The target is a hydrolase from an unclassified Mycobacterium.

Target sequence: MKRSFAVPFSLAVLLALPMVNPHVASADPTGPTLVGYQQNTSYVIQRALSQRNVPFLYGGGNAAGPTRGTGLKANIVGFDASGLIQYAYAGAGVKMPRTSAEQCNVGRKVTPAQARPGDLLCYGPGGSQSVAMYLGNNQMIEATEPAVTVTTARTTNMVPYLTRILES

Starting minibinder sequence: MSVYDLIIKSLKDPDFRDGLTEKQAKKMIRIAREEKGKAKSPKDKKAFKRFLKRLSKFFKKSGVYENNAKGILRQFREAFEEEVKQ

A model of the two together, with the target as the first chain:
Amino acid sequence: MKRSFAVPFSLAVLLALPMVNPHVASADPTGPTLVGYQQNTSYVIQRALSQRNVPFLYGGGNAAGPTRGTGLKANIVGFDASGLIQYAYAGAGVKMPRTSAEQCNVGRKVTPAQARPGDLLCYGPGGSQSVAMYLGNNQMIEATEPAVTVTTARTTNMVPYLTRILES
Amino acid sequence: MSVYDLIIKSLKDPDFRDGLTEKQAKKMIRIAREEKGKAKSPKDKKAFKRFLKRLSKFFKKSGVYENNAKGILRQFREAFEEEVKQ
Repeated sequence: MKRSFAVPFSLAVLLALPMVNPHVASADPTGPTLVGYQQNTSYVIQRALSQRNVPFLYGGGNAAGPTRGTGLKANIVGFDASGLIQYAYAGAGVKMPRTSAEQCNVGRKVTPAQARPGDLLCYGPGGSQSVAMYLGNNQMIEATEPAVTVTTARTTNMVPYLTRILES
Repeated sequence: MSVYDLIIKSLKDPDFRDGLTEKQAKKMIRIAREEKGKAKSPKDKKAFKRFLKRLSKFFKKSGVYENNAKGILRQFREAFEEEVKQ
């Protein structure tokens, strides 16, 4: 607790700053199904942001976090683009498919003018090259070489729509 | 089990091969088997370097996304380098 004398000096408290606030009991996006119409897009975004600087690893990552990959195990843990999205959306109880093309085909297509935080930006034919999460304010988060990073939302090779997973 | 065998196993896993078609993965497996067959040992550096060069040429020819191609080649190279250290 940040009002506690012991808690303010914890780097764990500083590392759990607002963008990674998993102790928020007011929202429970991790239920076994999406109950009702309440969904927690901000928690999904916080899960993605918590992974900044995790190395890029082709085939890395799943719903539980970064991995050493499948089959041929790397010496490090990491995410590829679709692995990061799978991890982030698992926080809302959404079981995303594993590949970027499949993820870009799951939800509702929206125009760039309609973009909201949490929407997926999709790159290459049918989203086959990569997938990123829109953060608002012309920013996105993507797992790409060398690591998970927040950048301006890029339009090069983007399909002409975003994919909305959670309607909020 | 050689690094080639681990690579072949990975390419048979649809979840590993994001951004690769089944046809592309099968071609990569064929290249891996051919280069494994030419290698003097599992640690033959010349054979493995030739394998990576053949994959790189194939990625460019078949249009594999550059970021994925770089990641695949780096990971295969690092796995081989670890095997040689043993």

All structures and binding outcomes here are computed predictions rather than experimental measurements.

## Mutant 1

Q: What does P14V/L20R/E82N do to the starting binder?

A: The calculation strongly disfavors it, and the start remains the working design. The binder's loop residues Pro14 and Leu20 and its helix 4 residue Glu82 only graze target Thr99, Tyr58 and Asn75, respectively. The mutant has no reliable bound structure, and these faint contacts do not explain why.

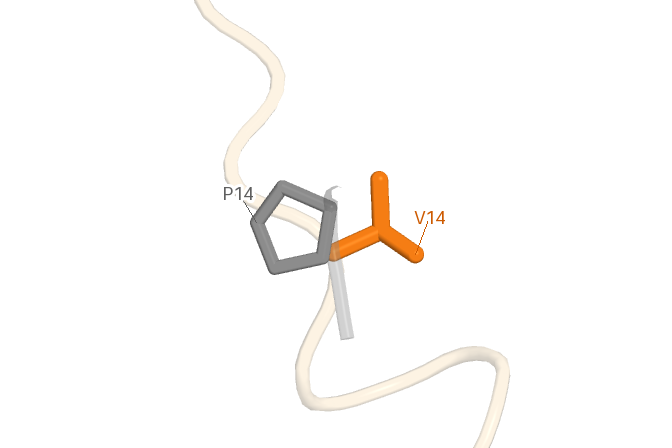
P14V overlaid on the earlier pose, with the old side chain gray, the new one orange, and no target residue (otherwise blue) near enough to draw. The close-ups each come from a single predicted structure, whose polar contacts are dashed; only those that persist from model to model count as bonds in the text.

## Mutant 2

Q: How does D18H/Y65F/N67Q fare?

A: Predicted affinity decreases sharply, with no dependable pose. In the working design, Asp18 hydrogen-bonds to target Tyr58, Ser82 and Ser100, Tyr65 rests against target Gln129, and Asn67 hydrogen-bonds to target Thr144 and Glu145. A histidine ring may not fit the aspartate's polar niche, but any of the substitutions could contribute.

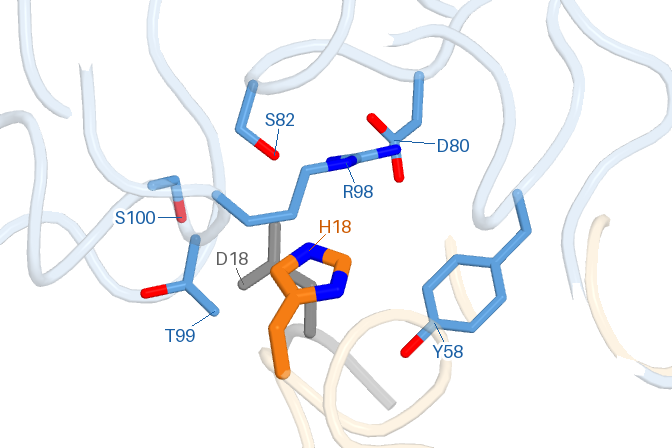
D18H overlaid on the earlier pose, near target Tyr58, Asp80, Ser82 and Ser100.

## Mutant 3

Q: What follows from D15S in the loop with I72Q/A79L in helix 4?

A: The predicted effect is strongly negative, and no binding mode can be trusted. Before substitution, binder Asp15, Ile72 and Ala79 lie against target Arg98, Tyr58 and Leu72, respectively. Removing an acid beside arginine, placing an amide against an aromatic ring and enlarging alanine are all plausible costs.

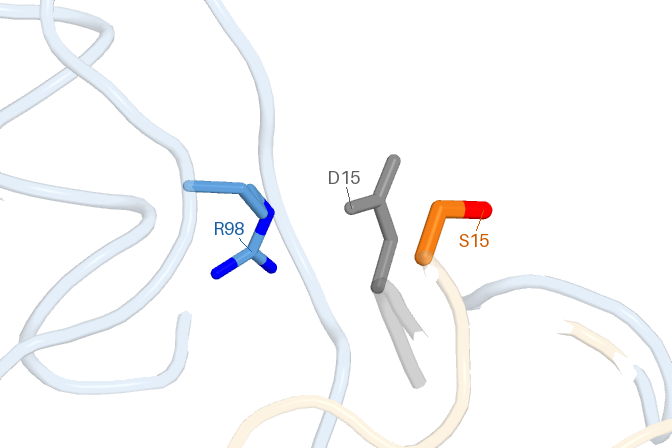
D15S overlaid on the earlier pose, beside target Arg98.

## Mutant 4

Q: Where does R17K/N67T/E83Q stand against the working design?

A: It scores above it, and all three substitutions carry forward. At the start of binder helix 4, Thr67 gives up asparagine's hydrogen bonds to target Thr144 and Glu145 and leans on target Phe56. Loop residue Lys17 brushes target Tyr58 as arginine did, while position 83 makes no lasting contact either way. Threonine's methyl group may suit the aromatic ring, though its contribution is not isolated.

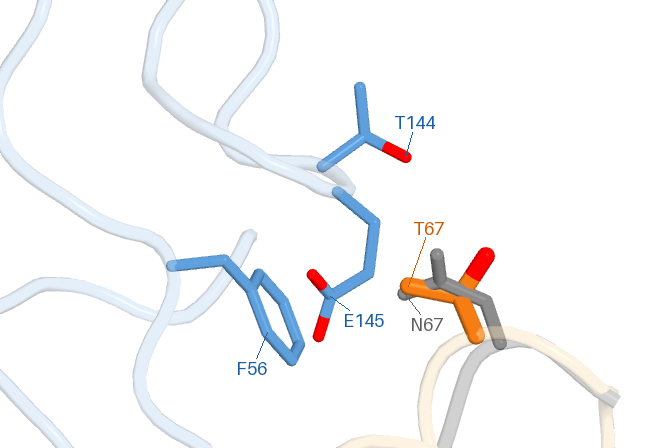
N67T with target Phe56, Thr144 and Glu145.

## Mutant 5

Q: How does the calculation treat I7M/F16V/N68K?

A: This mutant is heavily disfavored and lacks a credible pose. In the working design, Phe16 and Asn68 both pack against target Tyr58, Phe16 adds a backbone hydrogen bond to it, and Ile7 skims target Leu72. Smaller valine and longer, charged lysine may together spoil the fit around the tyrosine.

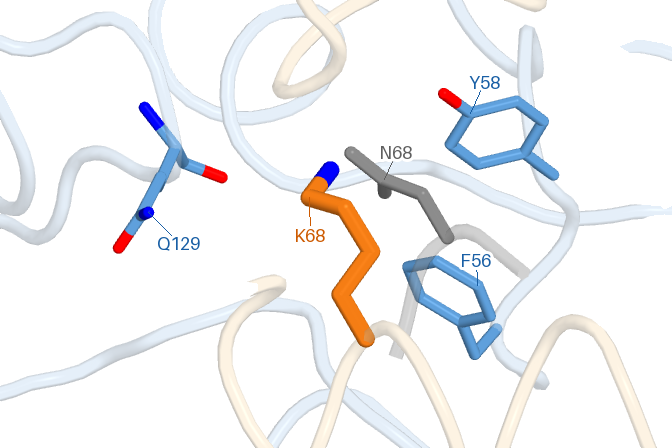
N68K with target Phe56, Tyr58 and Gln129.

## Mutant 6

Q: What does A25R, in binder helix 2, do?

A: Predicted affinity increases, and Arg25 joins the working design. Neither alanine nor arginine keeps a contact with the target, so the effect appears indirect. Binder Asp13, Lys17 and Asp18 gain packing against target Thr70, Thr99 and Ser100, respectively, while Phe16 loses its backbone bond to target Tyr58. The loop may be seated differently.

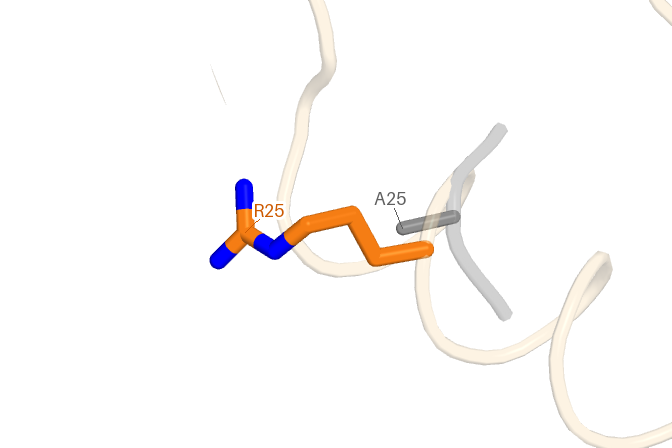
A25R, with no target residue near enough to draw.

## Mutant 7

Q: Does reversing a charge in helix 1 with K9D matter?

A: Predicted affinity is essentially unchanged, and the working design keeps Lys9. The lysine touches target Gly71, whereas the shorter aspartate makes no persistent contact. That touch seems to contribute little.

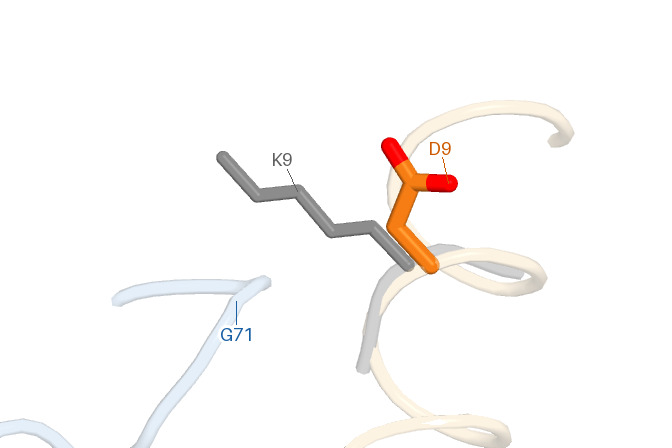
K9D beside target Gly71.

## Mutant 8

Q: What happens with K17I in the binder's loop?

A: It scores below the working design. Isoleucine packs against target Thr99 just as lysine does, and binder Thr67 even gains a contact with target Thr144, so the contacts leave the decline unexplained. The loop may prefer a flexible, positively charged side chain here.

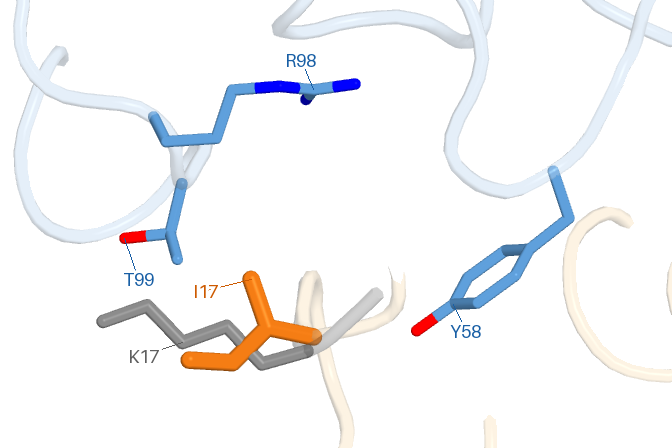
K17I with target Tyr58, Arg98 and Thr99.

## Mutant 9

Q: And K17P, at the same position?

A: It is expected to reduce affinity greatly. Pro17 leaves target Thr99 for Tyr58 and Gly59, with a backbone hydrogen bond to Tyr58. Binder Tyr65 and Thr67 gain contacts, but Ser10's hydrogen bond to target Leu72 disappears, as does the packing of Asp13 and Asp15 against target Thr70 and Arg98. Proline's restricted backbone probably reshapes the loop.

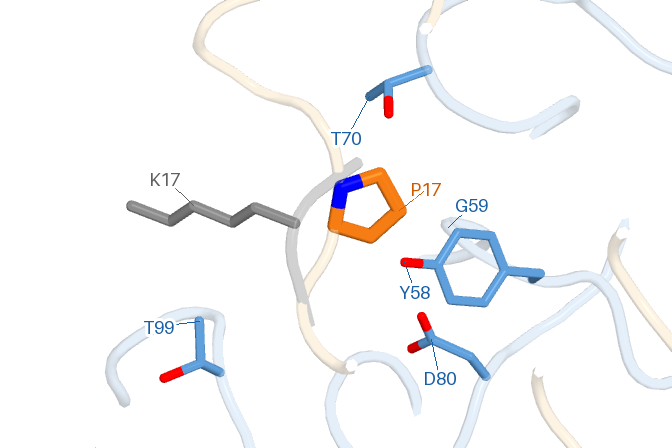
K17P with target Tyr58, Gly59, Thr70 and Thr99.

## Mutant 10

Q: What is the effect of Q75M in helix 4?

A: The predicted effect is large and negative. Binder Gln75 packs against target Leu57 and Tyr58 and hydrogen-bonds to the Tyr58 backbone. Methionine touches target Tyr58, Leu72 and Lys73 but loses that bond, and binder Ser10 loses its bond to target Leu72. The glutamine amide likely provides an anchor that a nonpolar chain cannot.

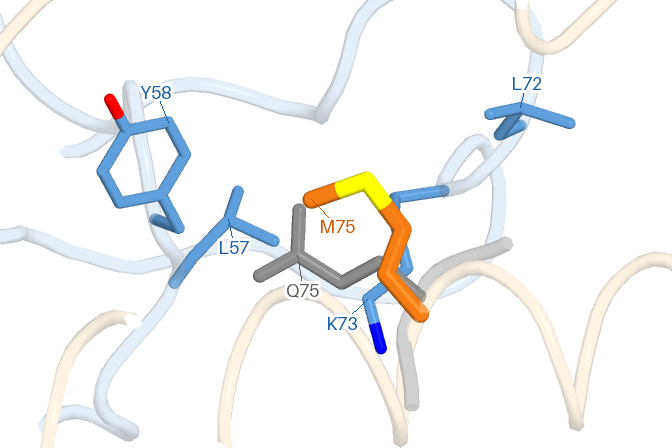
Q75M with target Leu57, Tyr58, Leu72 and Lys73.

## Mutant 11

Q: How does K9I/D18Y/I72V compare?

A: It scores far below the working design, with no convincing pose. The original Lys9 touches target Gly71, Asp18 hydrogen-bonds to target Tyr58, Ser82 and Ser100, and Ile72 lies on target Tyr58. Since Lys9 proves replaceable in K9D, suspicion falls more on bulky tyrosine or shortened valine.

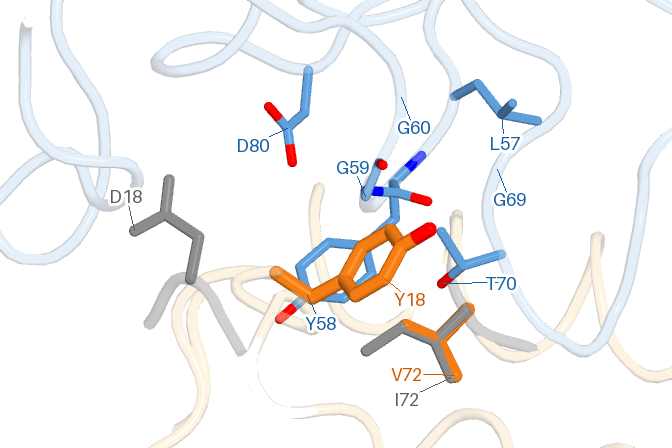
D18Y/I72V overlaid on the earlier pose, near target Leu57, Tyr58, Gly59 and Asp80.

## Mutant 12

Q: What does the loop substitution D18A do alone?

A: Predicted affinity decreases steeply, and no reliable pose remains. Binder Asp18 sits near target Asp80, so removing its charge might seem helpful. However, alanine cannot make side-chain hydrogen bonds to target Ser82 and Ser100, and these apparently outweigh any repulsion.

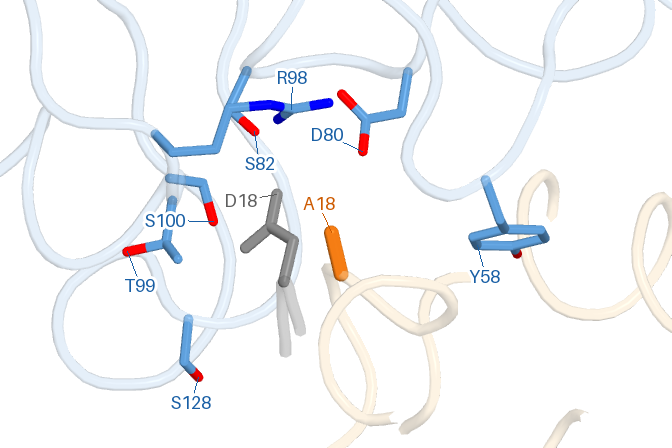
D18A with target Tyr58, Asp80, Ser82, Thr99 and Ser100.

## Mutant 13

Q: What comes of D13T/F76M/A79W?

A: The calculation disfavors it by a wide margin. Binder Thr13 loses aspartate's hydrogen bond to target Thr70. In helix 4, Met76 and Trp79 both lose their packing against target Leu72, with tryptophan only brushing target Thr70 and Lys73. Binder Asp18 gains packing on target Tyr58, but the loop loses some against target Arg98, Thr99 and Ser100. The damage may be shared among the substitutions.

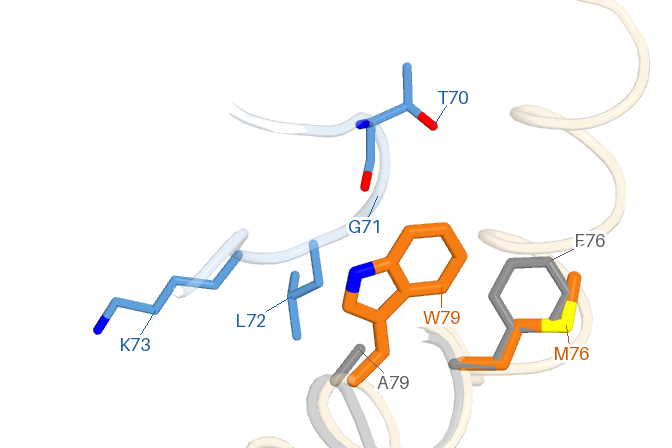
F76M/A79W with target Thr70, Gly71, Leu72 and Lys73.

## Mutant 14

Q: What happens when Y65E/R74D/Q75D adds three acids?

A: A large reduction in affinity is expected, and the placement is uncertain. In the working design, Tyr65 meets target Gln129, Gln75 bonds to target Tyr58, and Arg74 bonds to the target's Phe56 backbone and forms a salt bridge with its Glu145. Aspartate at 74 could turn attraction into repulsion, while at 75 it may be too short.

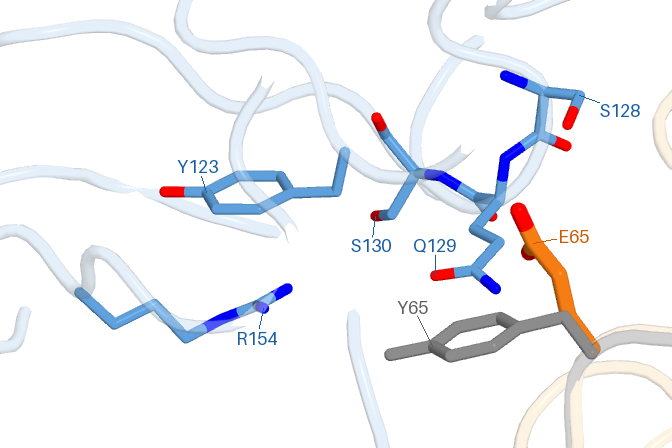
Y65E overlaid on the earlier pose, near target Gln129, Ser130 and Arg154.

## Mutant 15

Q: Which way does L6V/D15Y/Q75L move the prediction?

A: The predicted effect is negative. Binder Val6 retains leucine's contact with target Leu72. Tyr15 packs against target Thr70 and Arg98 but forfeits aspartate's salt bridge to Arg98. Leu75 trades target Leu57 and Tyr58, hydrogen bond included, for Leu72 and Ala74. As with Q75M, new packing seems a poor exchange for specific polar contacts.

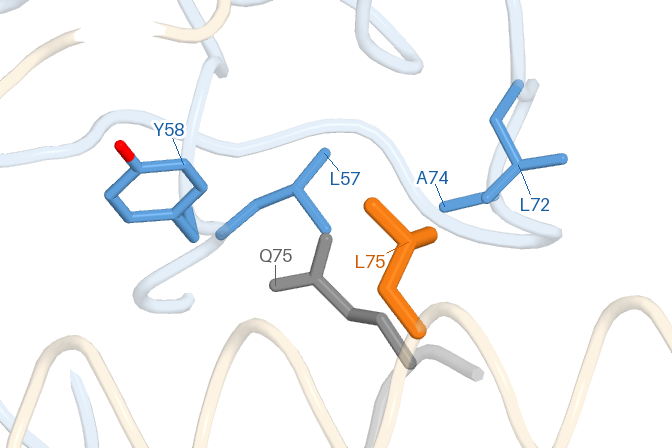
Q75L with target Leu57, Tyr58, Leu72 and Ala74.

## Mutant 16

Q: How does L6I/K17L/F76W fare?

A: It falls far below the working design in the calculation and yields no trustworthy pose. The original Leu6 and Phe76 both contact target Leu72, and Lys17 contacts target Thr99. Reshaping the leucine's partners may upset their fit, and a nonpolar residue at 17 echoes K17I, but the causes cannot be separated.

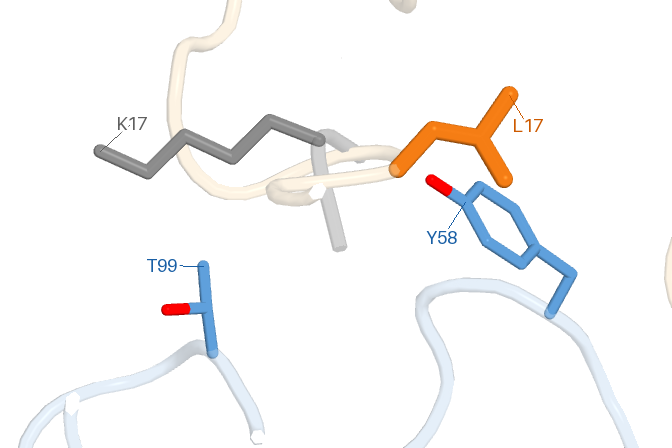
K17L overlaid on the earlier pose, near target Tyr58 and Thr99.

## Mutant 17

Q: What does D18W do alone?

A: It is strongly disfavored by the calculation, again without a dependable pose. Tryptophan replaces the binder carboxylate that bonds to target Ser82 and Ser100. Small alanine and large tryptophan both score poorly, as do the mutants containing histidine or tyrosine here, suggesting a need for aspartate's particular chemistry.

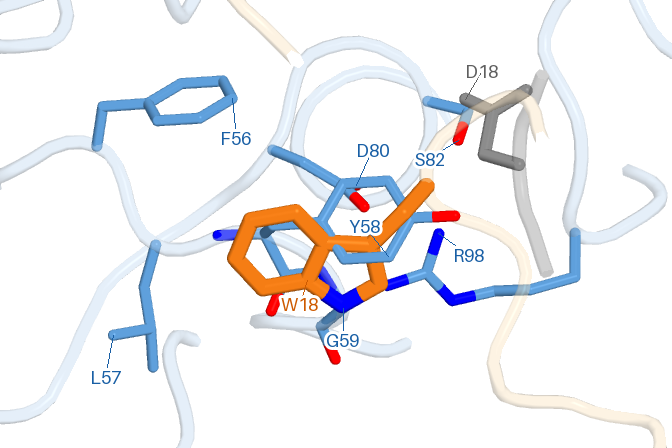
D18W overlaid on the earlier pose, near target Tyr58, Asp80, Ser82 and Arg98.

## What the predictions favor

The best design is mutant 6, which carries R17K/A25R/N67T/E83Q. It scores far above the start and has a confidently predicted interface.

Final sequence: MSVYDLIIKSLKDPDFKDGLTEKQRKKMIRIAREEKGKAKSPKDKKAFKRFLKRLSKFFKKSGVYETNAKGILRQFREAFEEQVKQ

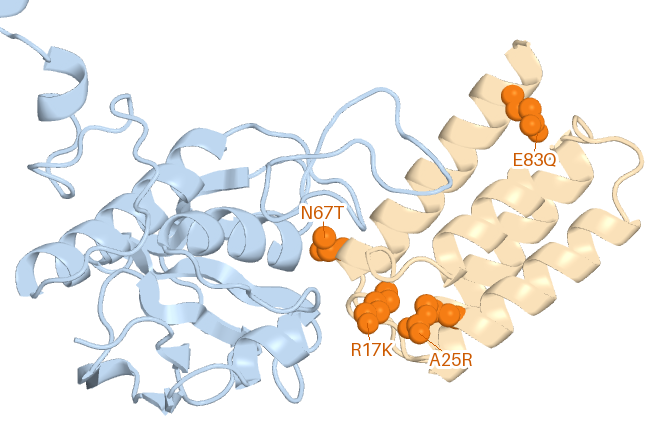
The final complex, with the target pale blue, the binder pale orange and side chains that differ from the start as orange spheres.

The predictions favor a binder that surrounds target Tyr58, here with Phe16, Leu20, Asn68, Ile72 and Gln75, and offers target Leu72 a nonpolar patch of Leu6, Ile7, Phe76 and Ala79. The clearest polar preferences are aspartate at binder position 18, for target Ser82 and Ser100, and glutamine at 75, for the target's Tyr58 backbone. Combined substitutions also suggest keeping binder Asp13 for target Thr70, Asp15 for target Arg98 and Arg74 for target Glu145.

Lysine at binder position 17 and threonine at 67 belong to the favored combination, arginine at 25 seems to help indirectly, and position 9 tolerates aspartate. The calculations argue against isoleucine or proline at 17, against trading polar anchors for nonpolar packing and, less certainly, against enlarging the binder residues that meet target Leu72.